# Mutating a nanobody against a Nocardioides DUF5655 protein

The target is a DUF5655 domain-containing protein from unclassified Nocardioides.

Target sequence: MSGAPAAPRTAEELFRADPAGLAAYRIVHEALVGWGGCEERVGRSQLGFRRARGFAWLWNPRQYLRHATADVVLTFALDHEVASPRIKQAVRTSPLHVVHHVELADPAVDLDPELLGWLHEAYDRA

Starting nanobody: QVQLVESGGGLVQPGRSLRLSCAASGYRSSLFTNAWYRQAPGKQRELVASISDDDRLSYADSVKGRFTISRDNGKNTVYLQMNSLKPEDTAVYYCNVFLLSYWGQGTQVTVSS

The two are predicted to dock like this:
């Protein structure tokens, strides 16, 4: 009885009106499948990726915030902070859990070997 | 603009209850993962409770059975009901919206006899 609409059932449904989000999803999904697969948790605003625990999330702030200017965001969790100008923000949620946010201005370009390498590390540790 | 305002903290005796509120503006809280964190003096901030954007709940082991997170979409507000408070729960409590990286200014909870 939250008054909110039901969450979409699939990642494609979540990003249906969001070409940039869908492009990012397809690249990330292909990588994750190649590494062995994981659970997708489709929420009302975000797609979560999970093995034993959640390790990455994908969403587009422009779809949900009235004044958002941010690009599509890929978020991933590691046990340490990555020092890179690509990291918009890093948030330590516990001693061994640091959440990193990366904006994807152009998913096809920005999801490069470096970023996918960090995602792969997050995947392996999950 | 996004704002989160915590309230409801105070000084209470062990065993008593408090209810914290996090009033949100600039977005619909029901669409996002909302969390409560706390930070005691000299310690790192720790996650206390969360309610996900698909309504799943999670709690730190130290508060399970005593604390309850909830939200009221009509008031755009997230709550933390804290029962059976202990001196170890003394901390500044912050609400946070996970992927937005917005934080409130915090509300002090002090539990002492």
């Amino acid at each position: 009885m939250s008054g909110a609409p039901a969450a979409p059932r699939t990642a494609e449904e979540l990003f249906r009106a969001d070409p940039a989000g869908l492009a990012a999803y397809r690249i990330v999904h292909e990588a994750l499948v190649g590494w062995g697969g994981c659970e997708e948790r489709v929420g009302r605003s975000q797609l979560g990726f999970r093995r034993a625990r959640g390790f990455a999330w994908l969403w587009n702030p422009r779809q949900y915030l009235r004044h958002a200017t941010a690009d599509v965001v890929l978020t991933f969790a590691l046990d340490h902070e990555v020092a890179s100008p690509r990291i918009k923000q890093a948030v330590r949620t516990s001693p061994l859990h640091v959440v990193h946010h990366v904006e994807l201005a152009d998913p096809a370009v920005d999801l490069d070997p470096e970023l996918l390498g960090w995602l792969h590390e997050a995947y392996d540790r999950a | 603009q996004v704002q989160l305002v915590e309230s409801g903290g105070g000084l209470v005796q062990p065993g008593r209850s408090l209810r914290l509120s996090c009033a949100a503006s600039g977005y619909r809280s029901s669409l996002f993962t909302n969390a409560w964190y706390r930070q005691a003096p000299g310690k790192q901030r720790e996650l206390v409770a969360s309610i996900s954007d698909d309504d799943r709940l999670s709690y730190a082991d130290s508060v399970k059975g005593r604390f309850t997170i909830s939200r009221d979409n009509g008031k755009n507000t997230v709550y933390l009901q804290m029962n059976s408070l202990k001196p170890e729960d003394t901390a500044v409590y912050y609400c946070n919206v996970f992927l937005l990286s917005y934080w409130g200014q915090g509300t002090q909870v002090t539990v002492s006899s």

Every structure and binding effect described here is computed, not measured.

## Trial 1: p.Phe32Trp, p.Ser101Glu

Q: Do a larger ring in the binder's CDR1 loop and an acid in CDR3 help?

A: The pair is predicted to be tolerated, without clear benefit, so the starting design stays. Binder Trp32 keeps phenylalanine's contacts with target Ser45 and Trp59 but loses Tyr64 and Leu65. Binder Glu101 hydrogen-bonds to target His101, whereas serine bonds to Gln89.

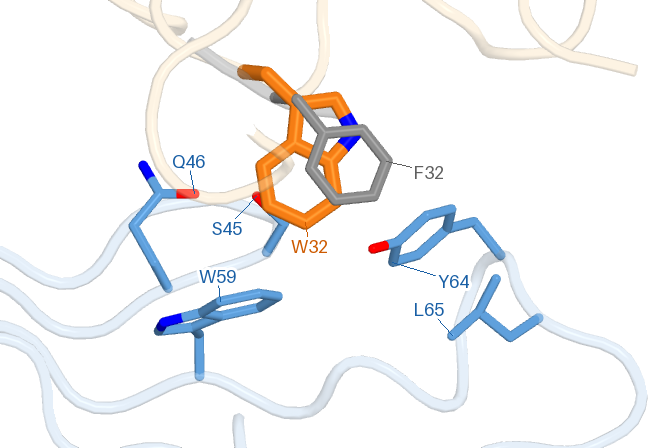
p.Phe32Trp, old side chain gray and new orange, with target Ser45, Trp59, Tyr64 and Leu65 in blue. Dashes in these pictures mark polar contacts in a single prediction; a bond that most other predictions lack is treated as absent in the text.

## Trial 2: p.Ser30Glu, p.Leu99Tyr

Q: What about an acid in CDR1 and a ring in CDR3?

A: This is a better predicted binder, and both mutations carry forward. Binder Tyr99 trades leucine's contacts with target Gln46, Trp59 and Thr75 for Trp57, Thr93 and Val99, adding a backbone hydrogen bond to His101. Binder Glu30 retains the backbone bond to target Arg44 and reaches Ala4. Either mutation could be responsible.

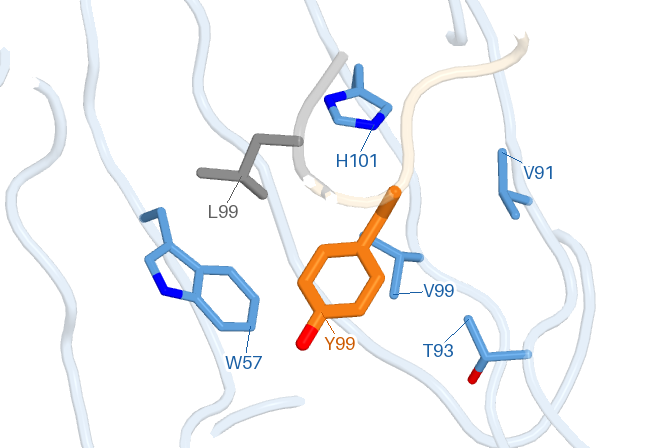
p.Leu99Tyr with target Trp57, Thr93, Val99 and His101.

## Trial 3: p.Ser29Val, p.Leu31Phe, p.Arg56Ser, p.Phe98Tyr

Q: How do mutations across all three loops fare?

A: They are predicted to be advantageous, making this the best design so far. Binder Phe31 adds packing against target Ser45 and Tyr64, while removing binder Arg56 plausibly relieves repulsion from target Arg41. Binder Val29 makes no lasting contact.

The nanobody also repositions. Its residue 98 leaves target Gln46, Trp57 and Trp59 for Val91 and Thr93. Its Tyr99 now nestles among target Trp59, Pro61, Val73, Lys88 and His101, hydrogen-bonding to Glu103.

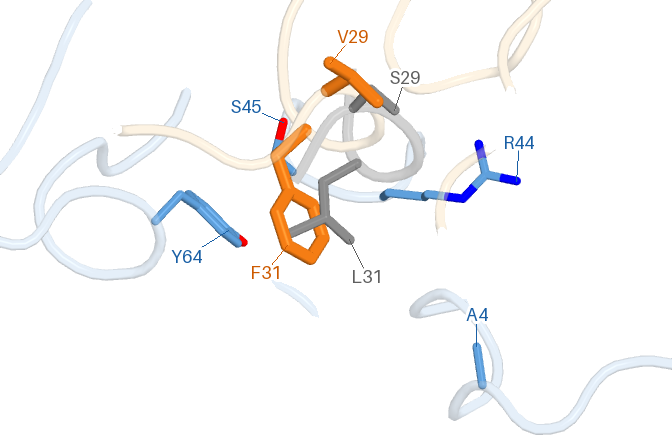
p.Leu31Phe and p.Ser29Val with target Arg44, Ser45 and Tyr64.

## Trial 4: p.Asp53Leu, p.Asp54Tyr, p.Asp55Gln, p.Tyr99Asn

Q: What if CDR2's aspartates turn neutral and position 99 shrinks?

A: The result is a much poorer predicted binder, so trial 3's design remains the base. No reliable pose emerges. The mutations remove side chains that hydrogen-bond to target residues 44–46 and Glu103, along with the acid that pairs with target Arg44.

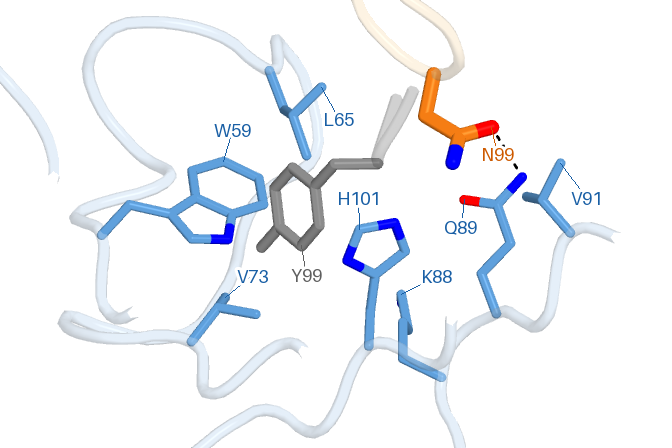
p.Tyr99Asn with target Trp59, Val73, Lys88 and His101.

## Trial 5: p.Gly26Trp, p.Glu30Tyr, p.Phe32Met, p.Asp53Thr

Q: How does a remodelled CDR1 combine with threonine at 53?

A: The set is predicted to be very damaging and is dropped. The variant cannot be placed with confidence. Losing binder Phe32's ring against target Trp59, Tyr64 and Leu65 may matter, as may losing binder Asp53's hydrogen-bonding carboxylate.

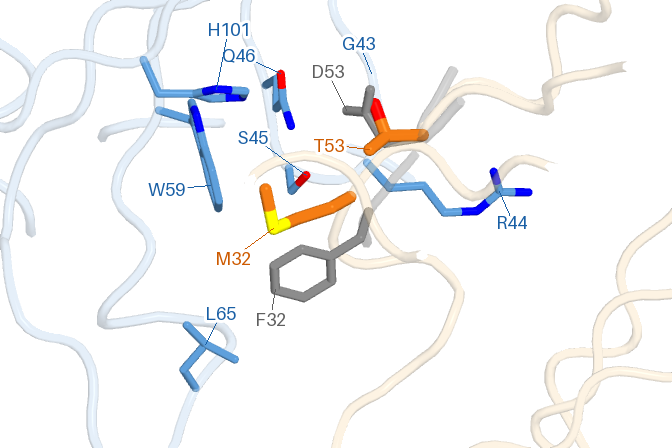
p.Asp53Thr and p.Phe32Met with target Arg44, Ser45, Gln46 and Trp59.

## Trial 6: p.Glu30Asp, p.Phe31Leu, p.Tyr98Phe, p.Tyr99Leu

Q: What happens when three starting residues return alongside a shorter acid?

A: This poorer predicted binder is not kept. Binder Leu99 lies against target Gln46, Trp57, Trp59 and Thr75, with no hydroxyl to offer Glu103. Binder Phe98 moves to target Trp57 and Val99, and framework Tyr37 loses its bond to the target's Arg92 backbone.

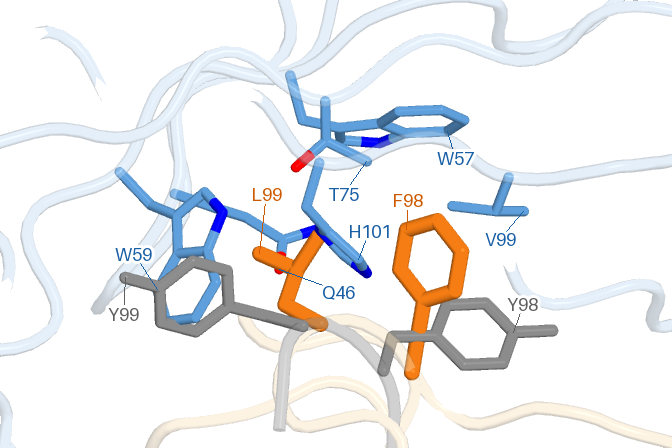
p.Tyr99Leu and p.Tyr98Phe with target Trp57, Trp59, Thr75 and Val99.

## Trial 7: p.Asp53Glu, p.Tyr99Phe

Q: What do two conservative mutations do?

A: They are predicted to be highly damaging, and neither stays. Binder Glu53 loses aspartate's hydrogen bonds to the backbone of target residues 44–46. Binder Phe99, unable to bond to target Glu103, relocates toward Trp57 and Thr75. Similar side chains can make very different contacts.

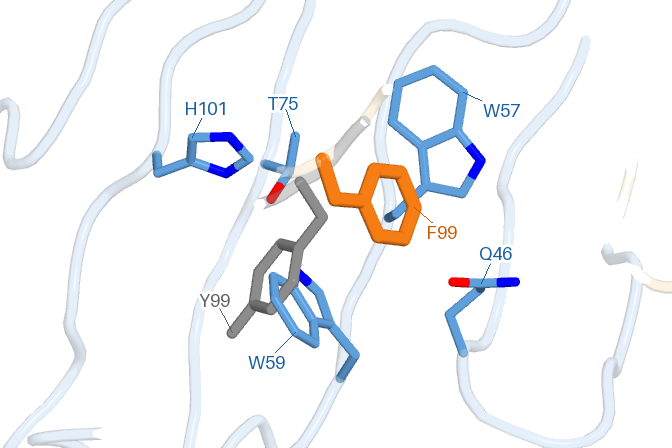
p.Tyr99Phe with target Gln46, Trp57, Trp59 and Thr75.

## Trial 8: p.Phe31Leu, p.Ser56Asn, p.Tyr99Phe, p.Ser101Tyr

Q: Does redistributing the aromatic residues help?

A: No, it gives a far poorer predicted binder, which is discarded. Binder Phe99 again lacks the bond to target Glu103, and binder Leu31 loses target Tyr64. Binder Tyr101 touches target Gln89 without serine's hydrogen bond, while binder Asn56 only grazes target Arg41.

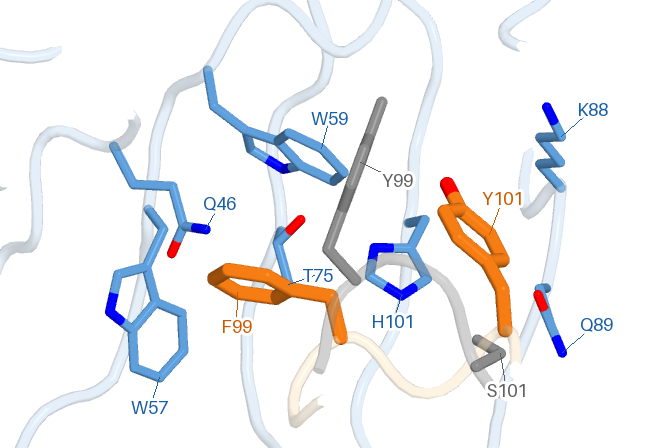
p.Tyr99Phe and p.Ser101Tyr with target Trp57, Trp59 and Gln89.

## Trial 9: p.Glu30Ser, p.Phe31Leu, p.Leu57Ile, p.Tyr99Leu

Q: How do three reversions fare with isoleucine at 57?

A: They are predicted to be strongly damaging and are left behind. The new leucines give up contacts including target Tyr64, Pro61 and Val73. Even unchanged binder Tyr98 slides from target Val91 to Trp57. Binder position 57 has no stable partner before or after.

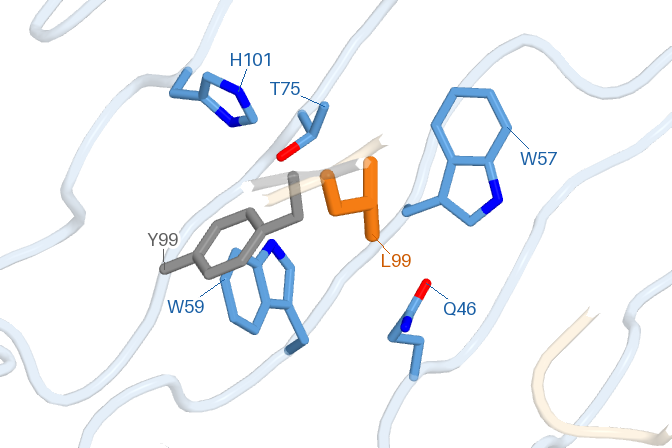
p.Tyr99Leu with target Gln46, Trp57, Trp59 and Thr75.

## Trial 10: p.Phe31Tyr, p.Asp53Glu, p.Tyr99Trp, p.Ser101Lys

Q: Are larger side chains an advantage?

A: Here they make a much poorer predicted binder, and none is retained. Binder Tyr31 gains target Pro5, but the other mutations forfeit hydrogen bonds to target residues 44–46, Glu103 and Gln89. Binder Trp99 touches target Trp57 and Val99 instead of Pro61 and Val73, suggesting that a ring alone cannot reproduce tyrosine's fit.

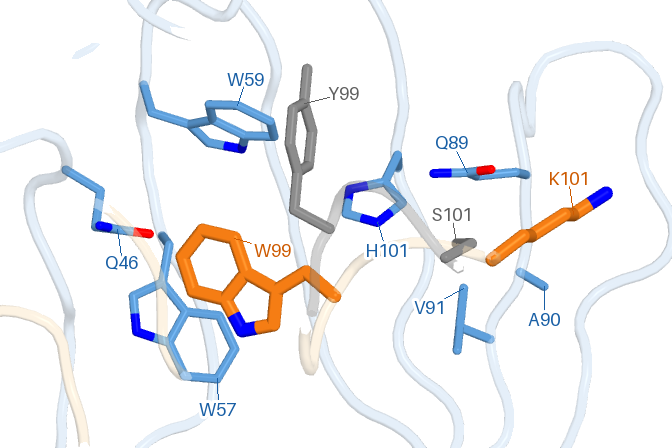
p.Tyr99Trp and p.Ser101Lys with target Trp57, Trp59 and Gln89.

## Trial 11: p.Phe31Leu, p.Tyr99Leu

Q: What if only the two starting leucines return?

A: The pair is predicted to be very damaging, so the rings stay. Binder Leu31 still reaches target Tyr64, but binder Leu99 loses target Pro61, Val73, Lys88 and Glu103 as the nanobody moves. The contacts do not explain why trial 6, which includes both mutations, suffers less.

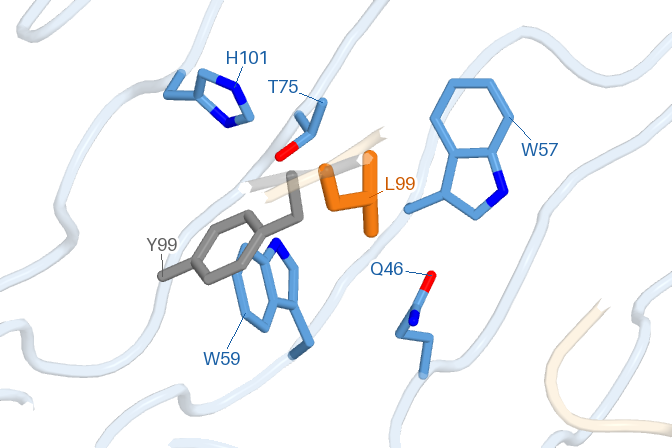
p.Tyr99Leu with target Trp57, Trp59, Thr75 and His101.

## Trial 12: p.Ser56Leu, p.Tyr99Arg

Q: Do leucine at 56 and a positive charge at 99 suit the target?

A: A far poorer predicted binder results and is set aside. Arginine could in principle pair with target Glu103, yet binder Arg99 hydrogen-bonds to target Ser45 and Gln46 instead. Binder Leu56 merely brushes target Arg41 and Arg50.

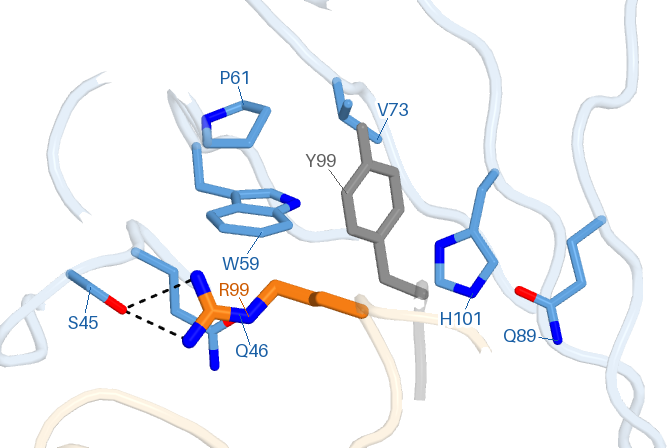
p.Tyr99Arg with target Ser45, Gln46 and Trp59.

## Trial 13: p.Glu30Asp, p.Phe31Tyr, p.Asp53Glu, p.Tyr99Gln

Q: How does glutamine at 99 fare with three conservative mutations?

A: The combination is predicted to be severely damaging and goes no further. Its placement is too uncertain to read contacts. Glutamine can hydrogen-bond, but lacks the ring that binder Tyr99 sets against target Trp59 and Pro61, which may contribute.

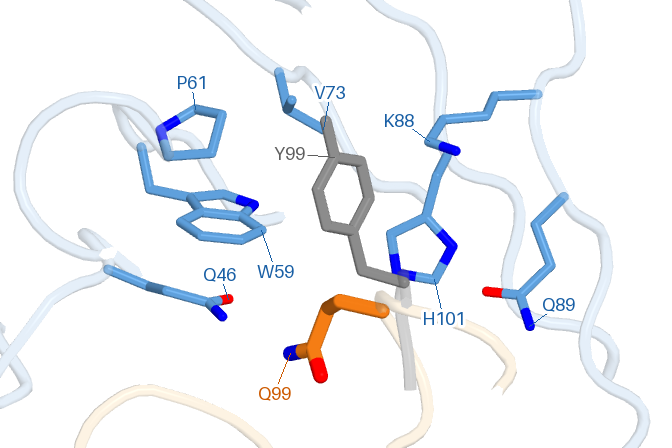
p.Tyr99Gln with target Trp59, Pro61 and Val73.

## Trial 14: p.Glu30Trp, p.Asp54Ser, p.Asp55Gln, p.Ser56Lys

Q: What follows from removing three acids and adding a lysine?

A: The variant is a much poorer predicted binder and is not adopted. Binder Gln55 loses the salt bridge to target Arg44, and binder Ser54 loses contact with target Arg41. Binder Trp30 gains target Ala4 and Pro5, while the lysine finds no steady partner. With binder Tyr99 unchanged, this suggests that the target's arginines favor an acidic neighbor.

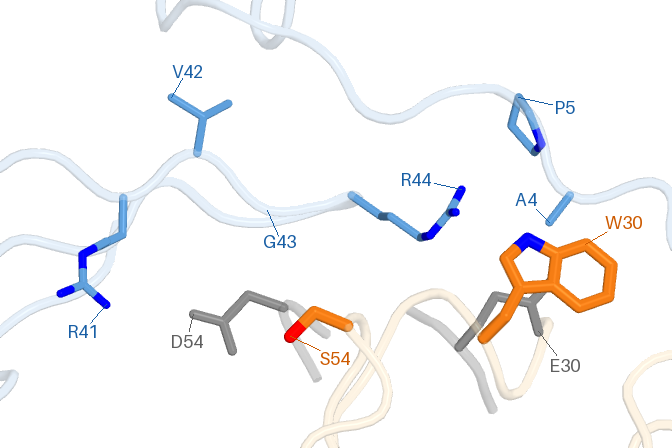
p.Glu30Trp and p.Asp54Ser with target Ala4, Pro5, Arg41 and Arg44.

## Trial 15: p.Tyr27Trp, p.Asp53Glu, p.Ser56Gly, p.Tyr99Thr

Q: What does threonine at 99 do alongside CDR1 and CDR2 mutations?

A: Together they are predicted to be highly damaging and are dropped. The variant has no dependable pose. Binder positions 27 and 56 hardly meet the target in the best design so far, making 53 and 99 the likelier causes.

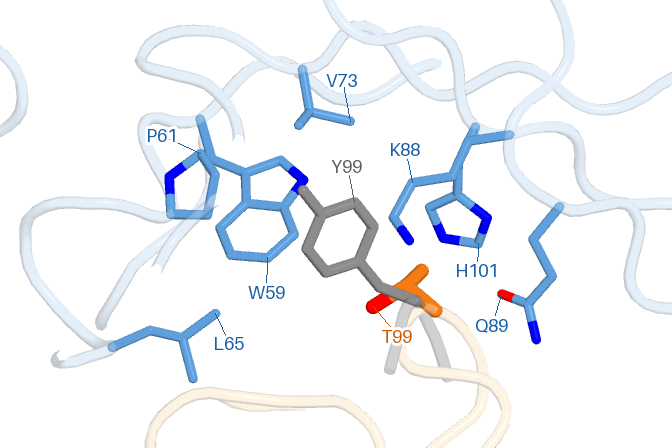
p.Tyr99Thr with target Trp59, Pro61, Val73 and His101.

## Trial 16: p.Asp54Glu, p.Asp55Asn, p.Tyr99Asp, p.Ser101Thr

Q: Does moving a negative charge from CDR2 to CDR3 help?

A: No, this far poorer predicted binder is passed over. Its position on the target is unresolved. Neutralizing the partner of target Arg44 could be costly, as could putting an acid where binder Tyr99 meets target Glu103.

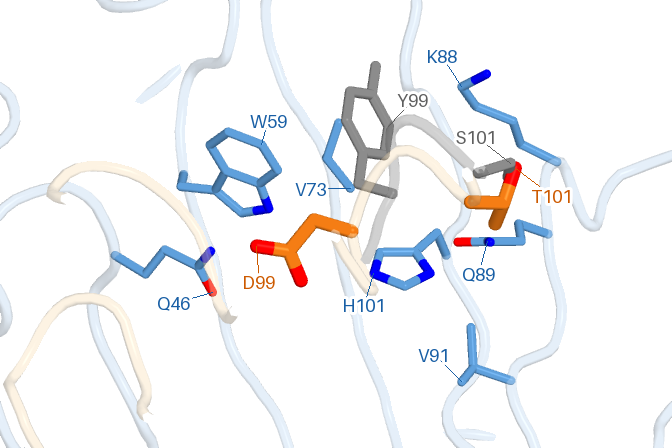
p.Tyr99Asp and p.Ser101Thr with target Trp59, Lys88 and Gln89.

## Trial 17: p.Phe31Leu, p.Asp55Gly, p.Tyr98Phe, p.Tyr99Leu

Q: How does glycine at 55 combine with three reversions?

A: The set is predicted to be strongly damaging and is not kept. Binder Leu31, Phe98 and Leu99 settle as in trial 6, and glycine removes the salt bridge to target Arg44. That may explain the steeper decline, although the two variants also differ at position 30.

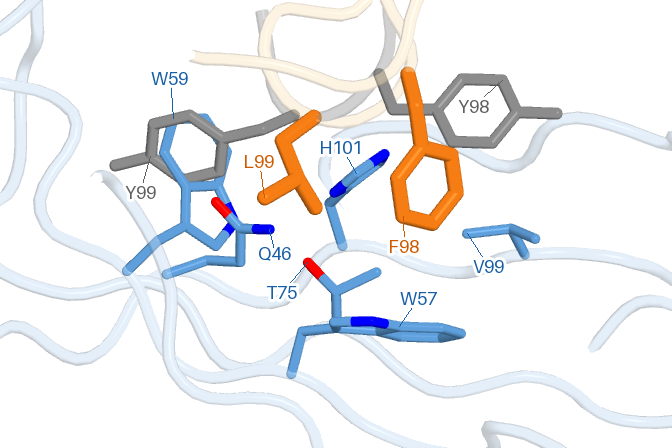
p.Tyr99Leu and p.Tyr98Phe with target Gln46, Trp57, Trp59 and Val99.

## Trial 18: p.Tyr98His, p.Tyr99Ala

Q: What if the neighboring CDR3 tyrosines both shrink?

A: The nanobody becomes a much poorer predicted binder, so both tyrosines stay. Binder Ala99 retains only target Trp59. Binder His98 gives up target Val91 and Thr93 for a glancing contact with His101. The overall pose holds, which points to lost local contacts as the cause.

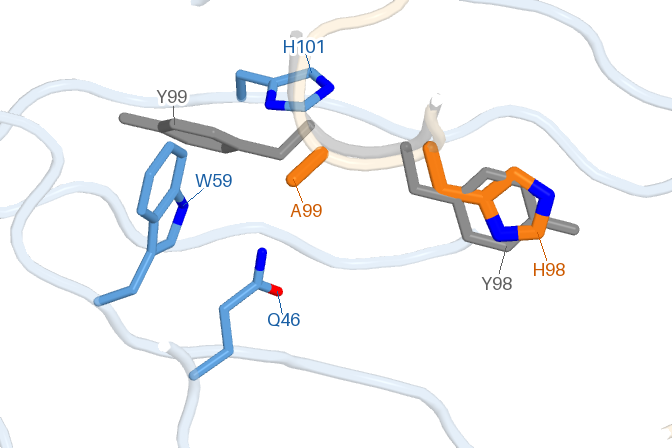
p.Tyr99Ala and p.Tyr98His with target Gln46, Trp59 and His101.

## Trial 19: p.Asp53Gln, p.Tyr99Glu

Q: How do an amide at 53 and an acid at 99 compare?

A: They are predicted to be very damaging, leaving the best design so far unchanged. Binder Gln53 preserves most of aspartate's contacts. Binder Glu99 bonds to target Gln46 but loses Pro61, Val73, Lys88 and Glu103, making it the likelier cause.

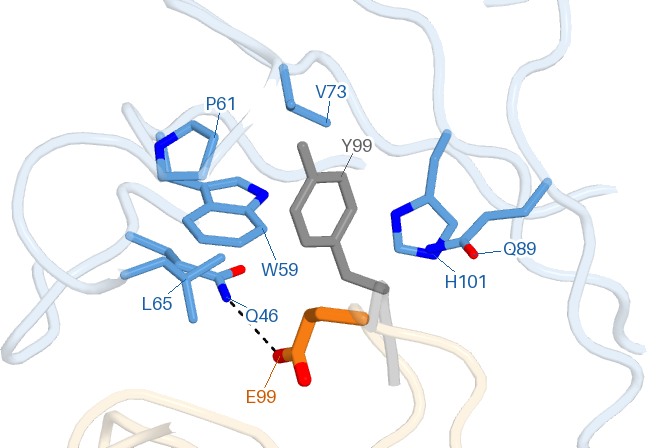
p.Tyr99Glu with target Gln46, Trp59, Gln89 and His101.

## The resulting design

The overall best comes from trial 3 and is a far better predicted binder than the start. It carries p.Ser29Val, p.Ser30Glu, p.Leu31Phe, p.Arg56Ser, p.Phe98Tyr and p.Leu99Tyr.

Final sequence: QVQLVESGGGLVQPGRSLRLSCAASGYRVEFFTNAWYRQAPGKQRELVASISDDDSLSYADSVKGRFTISRDNGKNTVYLQMNSLKPEDTAVYYCNVYYLSYWGQGTQVTVSS

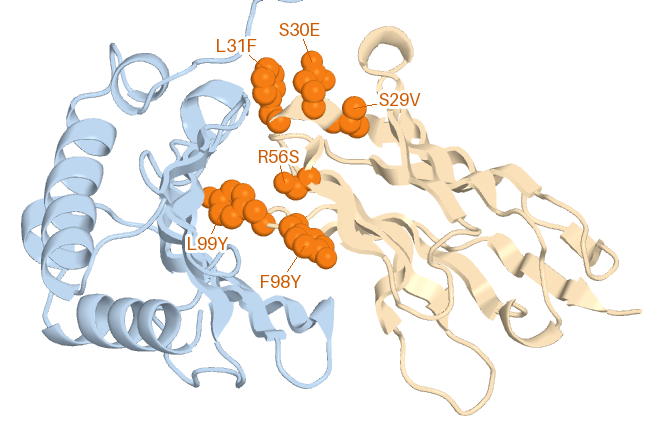
The final complex, target pale blue and binder pale orange, with side chains that differ from the start as orange spheres.

## What this target wants from a binder

No mutation is tested alone, so these preferences are inferred from combinations.

In CDR3, the predictions favor tyrosine at 99. Its ring suits the largely nonpolar site around target Trp59, Pro61 and Val73, while its hydroxyl reaches Glu103. Every variant that replaces it is a poorer predicted binder. Nearby, binder Tyr98 covers target Val91 and Thr93, and binder Ser101 hydrogen-bonds to target Gln89.

In CDR2, they favor short acids. Binder Asp53 hydrogen-bonds to the backbone of target residues 44–46, binder Asp54 meets target Arg41, and binder Asp55 pairs with target Arg44. A small neutral residue appears to suit position 56.

In CDR1, they favor phenylalanines at 31 and 32, both against target Tyr64. The binder's framework adds Tyr37 and Leu47, which meet target Arg92 and Thr93.

The predictions argue against positive charge near target Arg41 and Arg44, against stripping CDR2 of its acids, and against assuming that conservative mutations at binder positions 53 and 99 will preserve their hydrogen bonds.